Scientist: The target is large ribosomal subunit protein bL9 from Myxococcota: MAKRHVQVVLKKDVDNLGLSGDVVRVRPGFARNFLIPRGKAVIASRENVKQIEHEKALALQRLEKMREAAQEAAKKFDGVELHVAKQVADMDTGKLFGAVSVADIMQALEVRGITDIDKKQVILPEEPIKQTGSYEVTIQLVAGVEVPVKLEVKTAA

The starting design is an 80-residue minibinder: SDEMREMSRIILILLRSMLRELKEDASPEEVRELRRELRRVRREIKKARSISDQNKIYNNVLAILEKELEIKKEIEARNQ

Predicted starting complex, target first:
């Protein structure tokens, strides 16, 4: 680093320099004449460090709160078994004409009164479900919470 | 979605805070490597389109938090 730099905390995103919150070293004139007067940065100081620690603690608390809320929301899936009825191509093997789709899962969720799940949150097994039987699908919630849900695929009468 | 935006905001605050916490005591190499990882995560946040993408980013951030803790322990050991 050059001896003629100062540390500033960015308050706004600055192209080719950094994002809001970054601590960067810049020439003193750039900080004094451009960044600071326009509210784009403040000089890094001991008080700024304490505020940064406080911000981190609050961000971690909010993240934990989001994860806890997701885990609580996951409880509505406890004991839930989804049922999908499909036409079979071969009654002896239970082979389906077409694989179980996300739309089929969304419909089964709606039957269970679960309407707050987006189709992008539904993860089917890597291998397509092309036979009747018992399977597991995953519902993705925020903060890394994943909920396994039982799926029964049956013949349509 | 609103949840994805809130998660992204929280992650960005965490990343910025981690870098600022380590700057005075961490070695230049430690700071440079952490900054590289944080910039990669910021780019992935801009590209994320699903909760699956966001959860991958969340897991990467947890790994970075573990790395920060290791760096803090090393700094504490050096200062004793």
């Amino acid at each position: 680093m050059a001896k003629r730099h100062v540390q500033v905390v960015l308050k706004k995103d600055v192209d080719n320099l950094g994002l809001s919150g970054d601590v960067v070293r810049v020439r003193p004139g750039f900080a004094r004449n451009f960044l600071i007067p326009r509210g784009k940065a403040v000089i890094a100081s001991r008080e700024n460090v304490k505020q940064i620690e406080h911000e981190k603690a609050l961000a971690l608390q909010r993240l934990e709160k989001m994860r806890e809320a997701a885990q609580e929301a996951a409880k509505k899936f406890d004991g839930v078994e989804l049922h999908v009825a499909k036409q079979v191509a071969d009654m002896d093997t239970g082979k389906l004409f077409g694989a179980v789709s996300v739309a089929d899962i969304m419909q089964a969720l709606e039957v269970r009164g679960i309407t707050d799940i987006d189709k992008k949150q539904v993860i089917l097994p890597e291998e397509p479900i092309k036979q009747t039987g018992s399977y597991e699908v995953t519902i993705q919630l925020v903060a890394g919470v994943e909920v396994p849900v039982k799926l029964e695929v049956k013949t349509a009468a | 979605s609103d949840e994805m935006r809130e998660m992204s905001r929280i992650i960005l605050i965490l990343l910025r805070s981690m870098l600022r916490e380590l700057k005075e005591d961490a070695s230049p190499e430690e700071v440079r490597e952490l900054r590289r990882e944080l910039r990669r995560v910021r780019r992935e946040i801009k590209k994320a389109r699903s909760i699956s993408d966001q959860n991958k980013i969340y897991n990467n951030v947890l790994a970075i938090l573990e790395k920060e803790l290791e760096i803090k322990k090393e700094i504490e050991a050096r200062n004793q």

Where do they meet?

Colleague: The binder's first helix lies along the target helix spanning Ile52 to Met66. Its second helix reaches the strand bearing target Asp22, and its third meets target Gln121 and Gln140 to Gly144. All structures and effects on binding here are computed, not measured.

Scientist: Might a candidate with tryptophan in place of binder Glu68 be expected to bind more poorly?

Colleague: Yes, much poorer binding is expected. Glu68, on the third helix, forms a salt bridge with target Lys56. Bulky, neutral tryptophan cannot do that, which may be why no reliable binding arrangement emerges. The starting design remains our reference, the best design so far.

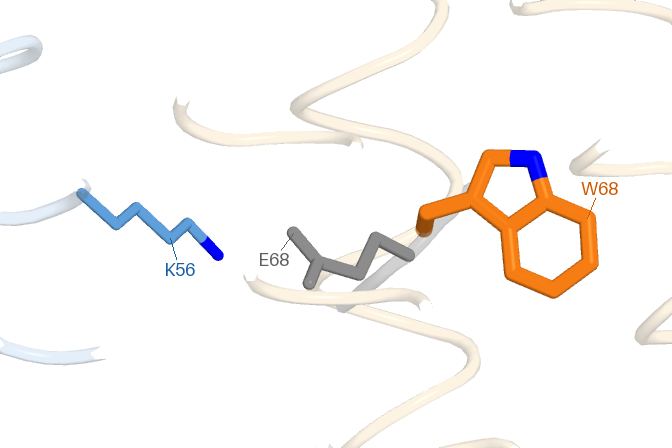
Tryptophan in place of binder Glu68, overlaid on the earlier pose near target Lys56, with the old side chain gray, the new orange and the target blue. These views use one predicted model apiece and draw its polar contacts as dashes; the text goes by what most predictions agree on, which may be fewer bonds.

Scientist: Is the candidate with serine in place of binder Ile51 predicted to be the better binder?

Colleague: No, it is predicted to be far worse. Ile51 opens the third helix and rests against target Gln121 and Gln140. With small, polar serine the binder's placement becomes uncertain, suggesting that this spot needs nonpolar bulk.

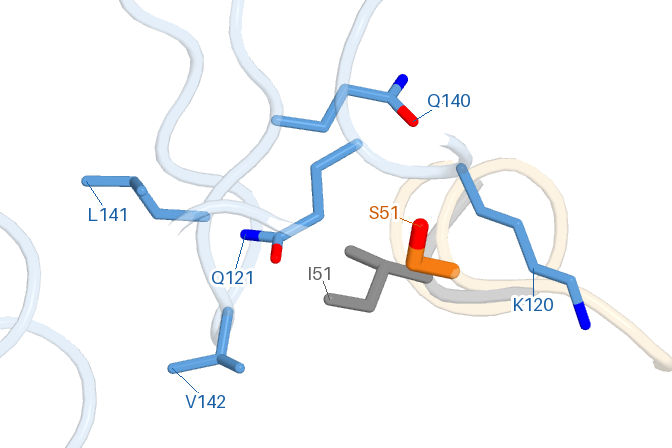
Serine in place of binder Ile51, near target Gln121, Gln140 and Val142.

Scientist: With alanine in place of binder Arg20, is binding tightened or loosened?

Colleague: Greatly tightened, by the look of the prediction. Arg20, on the first helix, touches target Val23 and Ile52 and pairs with target Glu55. Alanine keeps the Ile52 contact and gains a backbone-to-backbone hydrogen bond with target Gly21. Binder Leu19 also reaches Gly21, and binder Ser17 bonds to the Ile52 backbone. A smaller side chain probably lets the helix settle closer, outweighing the lost salt bridge. This becomes the reference.

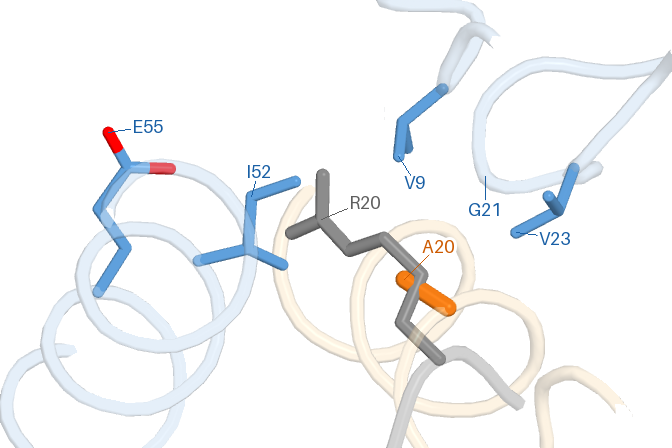
Alanine in place of binder Arg20, near target Gly21, Val23, Ile52 and Glu55.

Scientist: Does glutamate in place of binder Lys23 undermine what the reference does well?

Colleague: Yes, it is predicted to. This loop lysine only grazes target Val23. Glutamate finds no lasting contact, and binder Leu19 leaves target Gly21, so the cost of reversing the charge may be indirect.

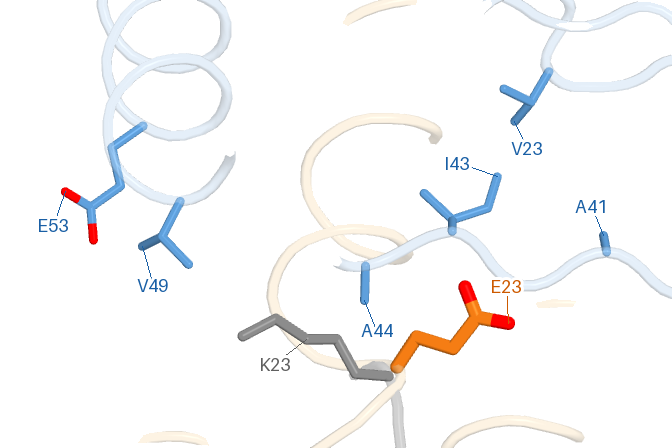
Glutamate in place of binder Lys23, near target Val23 and Glu53.

Scientist: Does tyrosine in place of binder Asn55 hurt or help?

Colleague: It should hurt badly. From the third helix, Asn55 hydrogen-bonds to the backbone of target Leu141 and Gly144. The tyrosine candidate has no dependable placement, plausibly because a large ring cannot reproduce the compact amide's fit.

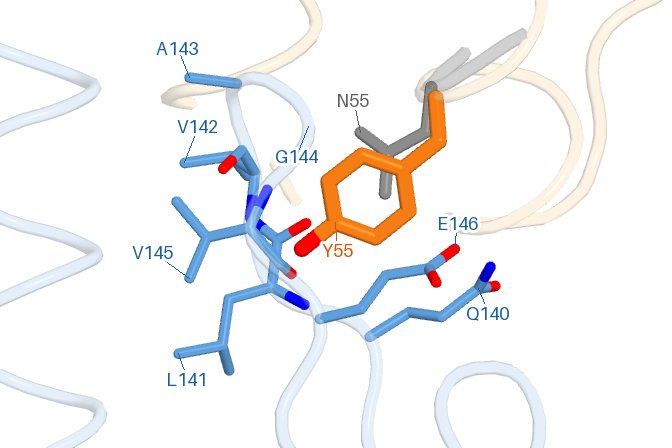
Tyrosine in place of binder Asn55, overlaid on the earlier pose near target Leu141 and Gly144.

Scientist: Weaker or stronger, with valine in place of binder Leu14?

Colleague: Neither, as modelled. Leu14, on the first helix, lies against target Ala59 and Leu60. Valine keeps both and adds target Lys56, though some contacts farther along the helix disappear. Either aliphatic side chain seems to suit this patch, and the reference keeps leucine.

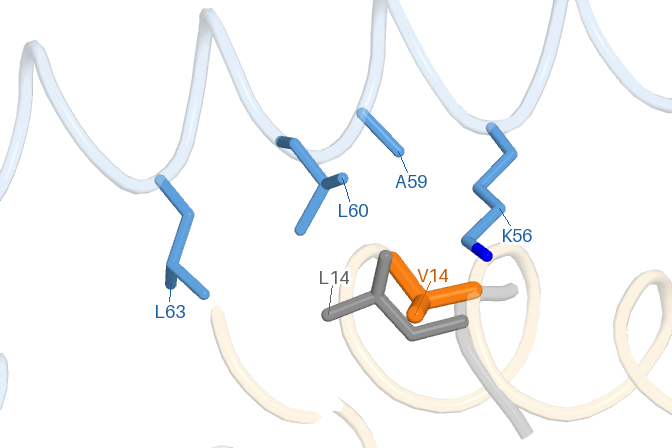
Valine in place of binder Leu14, near target Lys56, Ala59 and Leu60.

Scientist: Might tyrosine in place of binder Leu19 be expected to weaken binding?

Colleague: Yes, poorer binding is expected. This first-helix position trades contact with target Gly21 for target Asp22, while binder Arg39 loses the target's own Leu19. The larger ring may disturb how the neighboring helix sits.

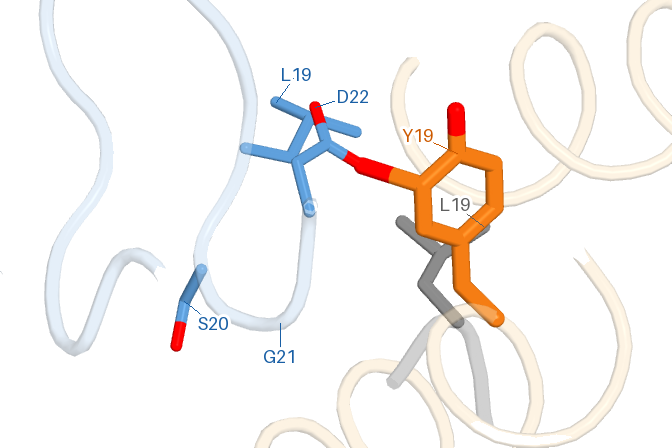
Tyrosine in place of binder Leu19, near target Leu19, Gly21 and Asp22.

Scientist: Is phenylalanine in place of binder Tyr58 predicted to make a better binder?

Colleague: No, it is predicted to be much worse. Both rings reach from the third helix to target Leu63, Ala143 and Gly144. Distant contacts shift, with binder Ser17 losing its bond to target Ile52, but the local contacts do not explain so large a drop.

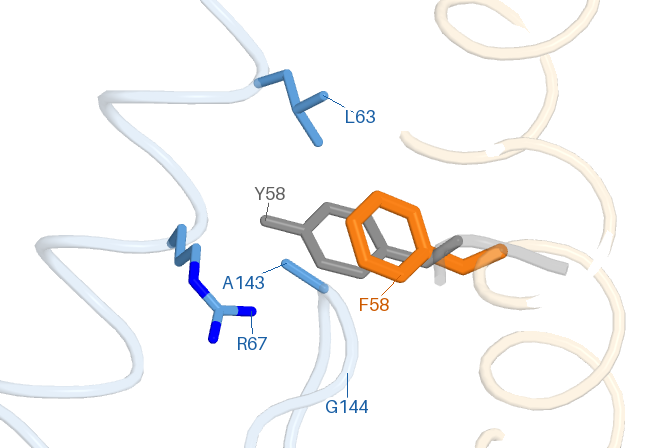
Phenylalanine in place of binder Tyr58, near target Leu63, Ala143 and Gly144.

Scientist: With proline in place of binder Ser52, does binding tighten or loosen?

Colleague: It tightens in the prediction. Serine hydrogen-bonds to target Gln140, whereas proline nestles against target Lys120, Gln121 and Gln140. Binder Asn55 now bonds to Gln140, and binder Lys46 gains a salt bridge with target Asp13. Proline often suits a helix's first turn, so it may steady the third helix while adding packing surface. This candidate, carrying Ala20 and Pro52, becomes the reference.

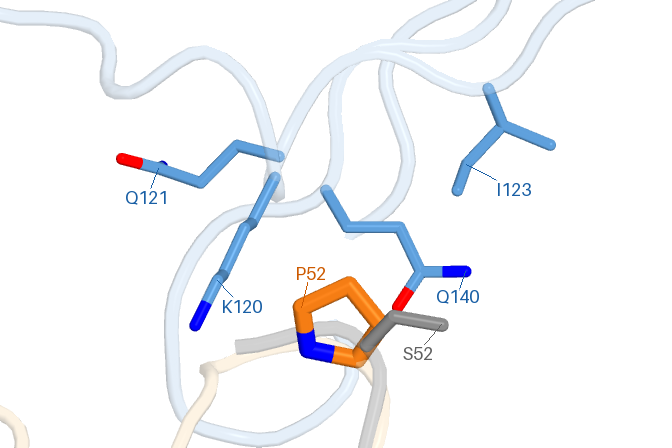
Proline in place of binder Ser52, near target Lys120, Gln121 and Gln140.

Scientist: Does valine in place of binder Ser17 undermine that reference?

Colleague: Yes, computed binding weakens. Serine, on the first helix, touches target Lys56, and valine adds target Ile52. However, binder Lys46 loses target Asp13 and binder Ile51 loses target Gln140. Extra bulk here may shift the binder at the expense of distant contacts.

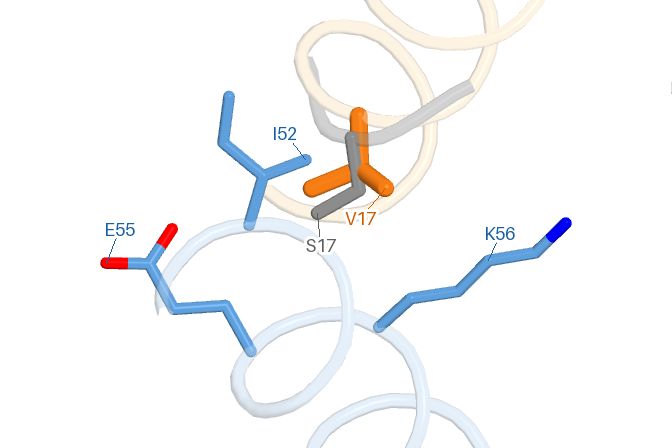
Valine in place of binder Ser17, near target Ile52 and Lys56.

Scientist: Would you say threonine in place of binder Ile13 hurts or helps?

Colleague: Neither, according to the prediction. Both reach target Ala59 from the first helix, and threonine's methyl group may be enough for that contact. Isoleucine stays.

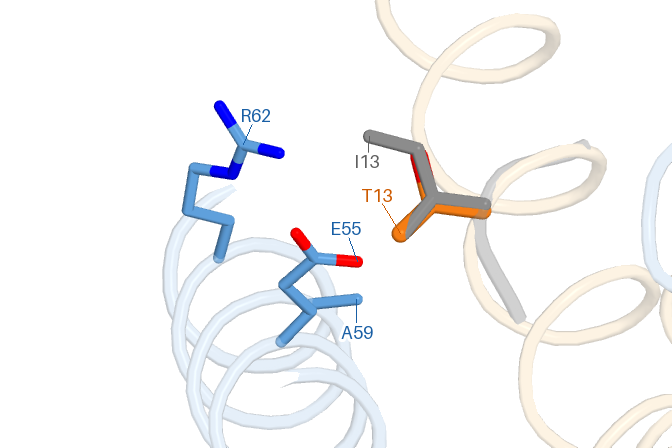
Threonine in place of binder Ile13, near target Glu55, Ala59 and Arg62.

Scientist: Is the binder weaker or stronger with isoleucine in place of its Arg35?

Colleague: Weaker, as modelled. In the reference, this second-helix arginine forms a salt bridge with target Asp22. Short, uncharged isoleucine makes no persistent contact. Binder Ala20 also loses its bond to target Gly21, and binder Glu68 its bridge to target Lys56, so the arginine may help position the whole binder.

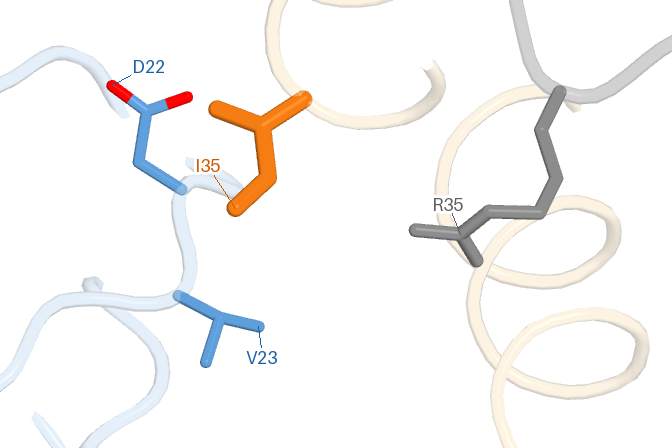
Isoleucine in place of binder Arg35, near target Asp22 and Val23, with the old binder overlaid on the new pose.

Scientist: Should we expect poorer binding with proline in place of binder Asn55?

Colleague: Yes, far poorer binding is expected, with no trustworthy arrangement of the complex. Proline cannot supply asparagine's hydrogen bonds to target Gln140, Leu141 and Gly144, and it may distort the helix this far in. Together with the tyrosine result, this suggests that the amide matters.

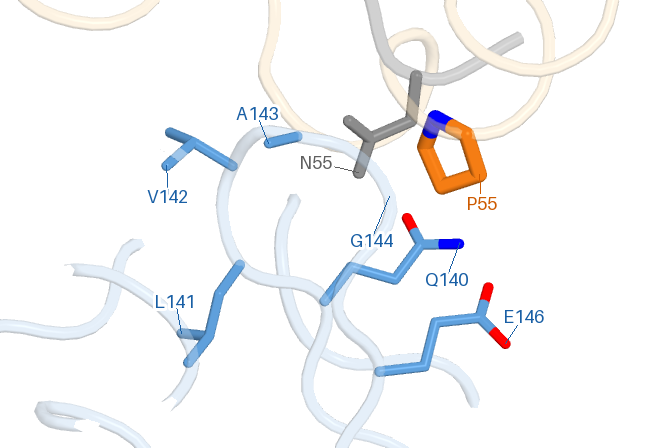
Proline in place of binder Asn55, near target Gln140, Leu141 and Gly144.

Scientist: Is the candidate with tryptophan in place of binder Gln54 predicted to bind better?

Colleague: No, it is predicted to be comparable. This third-helix glutamine merely brushes target Val142, and tryptophan finds no consistent partner. Some first-helix contacts fade without evident cost. The position seems peripheral, and glutamine stays.

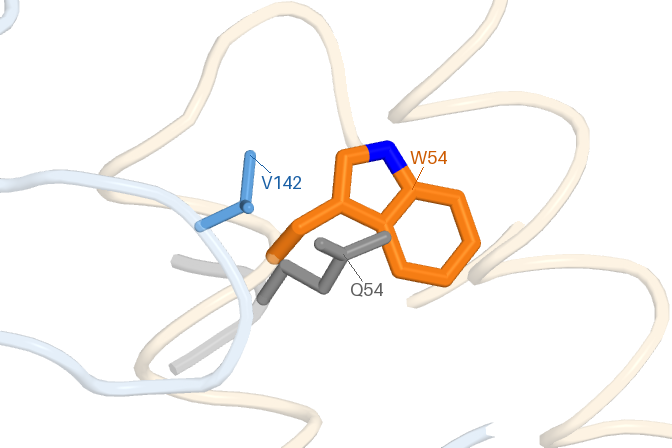
Tryptophan in place of binder Gln54, near target Val142.

Scientist: With asparagine in place of binder Pro52, is binding tightened or loosened?

Colleague: Loosened, going by the prediction. Asparagine keeps target Gln140 but gives up target Lys120 and Gln121, and binder Lys46 loses target Asp13. Like serine, it probably lacks the shape and rigidity that proline offers here.

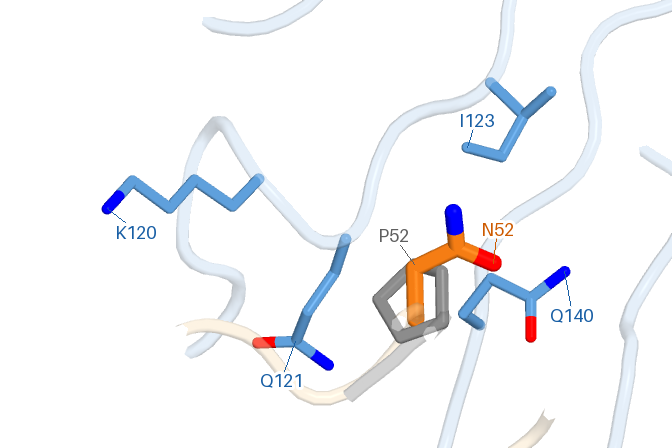
Asparagine in place of binder Pro52, near target Lys120, Gln121 and Gln140.

Scientist: Does serine in place of binder Lys72 undermine the reference?

Colleague: Yes, predicted binding suffers. This third-helix lysine sits near target Lys56, another positive charge. Serine makes no regular contact, while binder Ile13 gains target Glu55. Removing a likely repulsion sounds helpful, so the contacts leave this result unexplained.

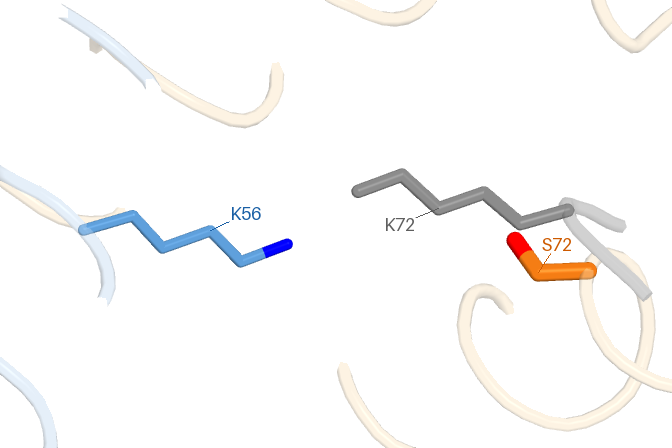
Serine in place of binder Lys72, near target Lys56.

Scientist: Tell me whether valine in place of binder Ile51 hurts or helps.

Colleague: It should do neither. Valine keeps isoleucine's contacts with target Gln121, Gln140, Leu141 and Val142. Set beside the earlier serine, this suggests that a branched, nonpolar side chain matters more than its exact length. The reference keeps isoleucine.

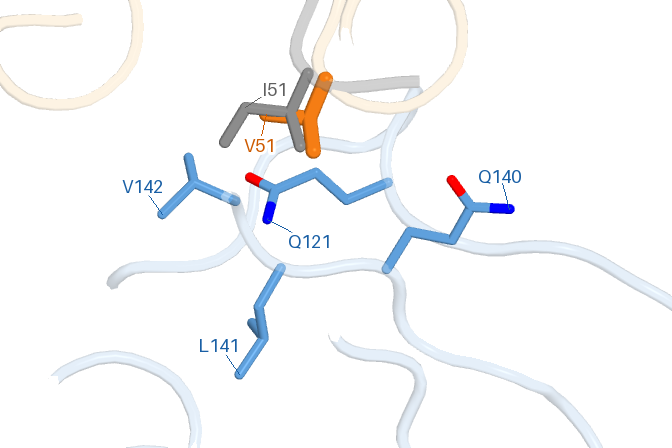
Valine in place of binder Ile51, near target Gln121, Gln140, Leu141 and Val142.

Scientist: Weaker or stronger, with leucine in place of binder Tyr58?

Colleague: Neither, as computed, so tyrosine stays. Leucine retains target Leu63 and Ala143 but loses target Gly144. Neither the ring nor its hydroxyl seems essential in this reference, which leaves the phenylalanine result, from an earlier reference, a puzzle.

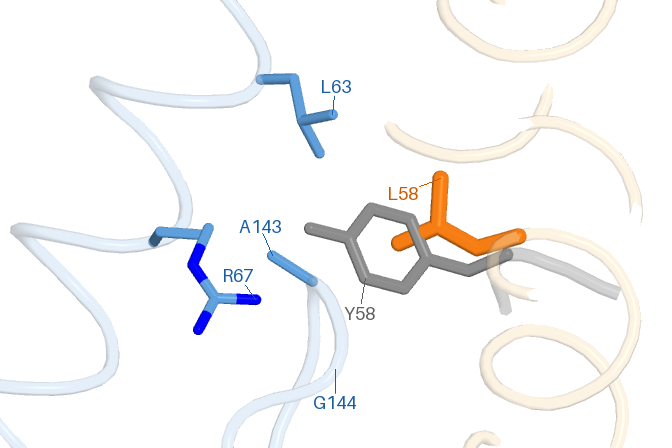
Leucine in place of binder Tyr58, near target Leu63, Ala143 and Gly144.

Scientist: Might arginine in place of binder Lys46 be expected to give poorer binding?

Colleague: No, binding should be similar. Both form a salt bridge from the second helix to target Asp13, so either positive side chain appears to serve. Lysine stays.

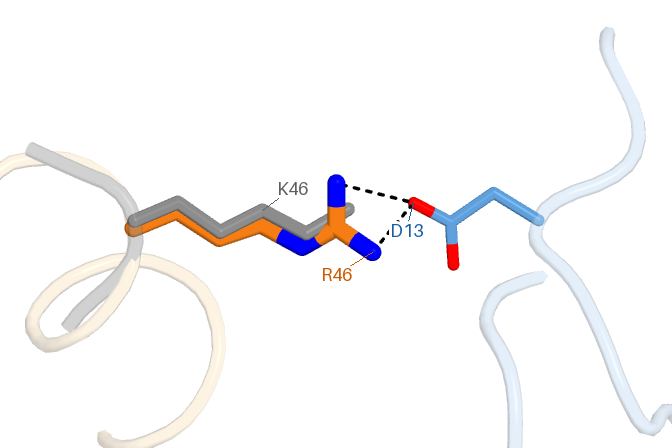
Arginine in place of binder Lys46, near target Asp13.

Scientist: Which design is best overall?

Colleague: The binder with alanine in place of Arg20 and proline in place of Ser52. It has a confidently modelled interface and is predicted to bind far better than the start. Its sequence is: SDEMREMSRIILILLRSMLAELKEDASPEEVRELRRELRRVRREIKKARSIPDQNKIYNNVLAILEKELEIKKEIEARNQ

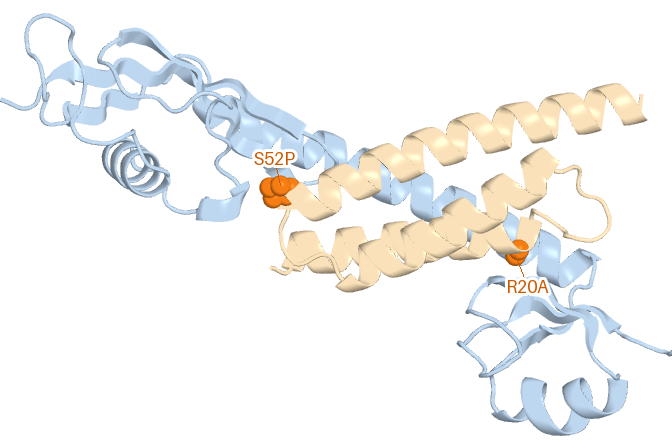
The whole final complex, with the target pale blue, the binder pale orange, and the substituted side chains of binder Ala20 and Pro52 as orange spheres.

Scientist: What does this target want from a binder?

Colleague: On the binder's first helix, the predictions favor small residues at 17 and 20, with Ala20 bonding to the backbone of target Gly21 and Leu19 alongside. Binder Met7, Ile10 and Leu14 cover the target helix around Ala59 and Leu63, though only Leu14 is varied among these, and valine serves there too. On the second helix, they favor positive side chains at 35 and 46, facing target Asp22 and Asp13.

On the third helix, they favor isoleucine or valine at 51, proline at 52, and asparagine at 55 to bond with the target backbone at Leu141 and Gly144. Tyrosine or leucine suits 58, and binder Glu68 and Lys72 are best kept near target Lys56.

They disfavor extra bulk at binder positions 17, 19 and 20, glutamate at 23 and isoleucine at 35. The largest predicted losses come from serine at 51, tyrosine or proline at 55, phenylalanine at 58 and tryptophan at 68.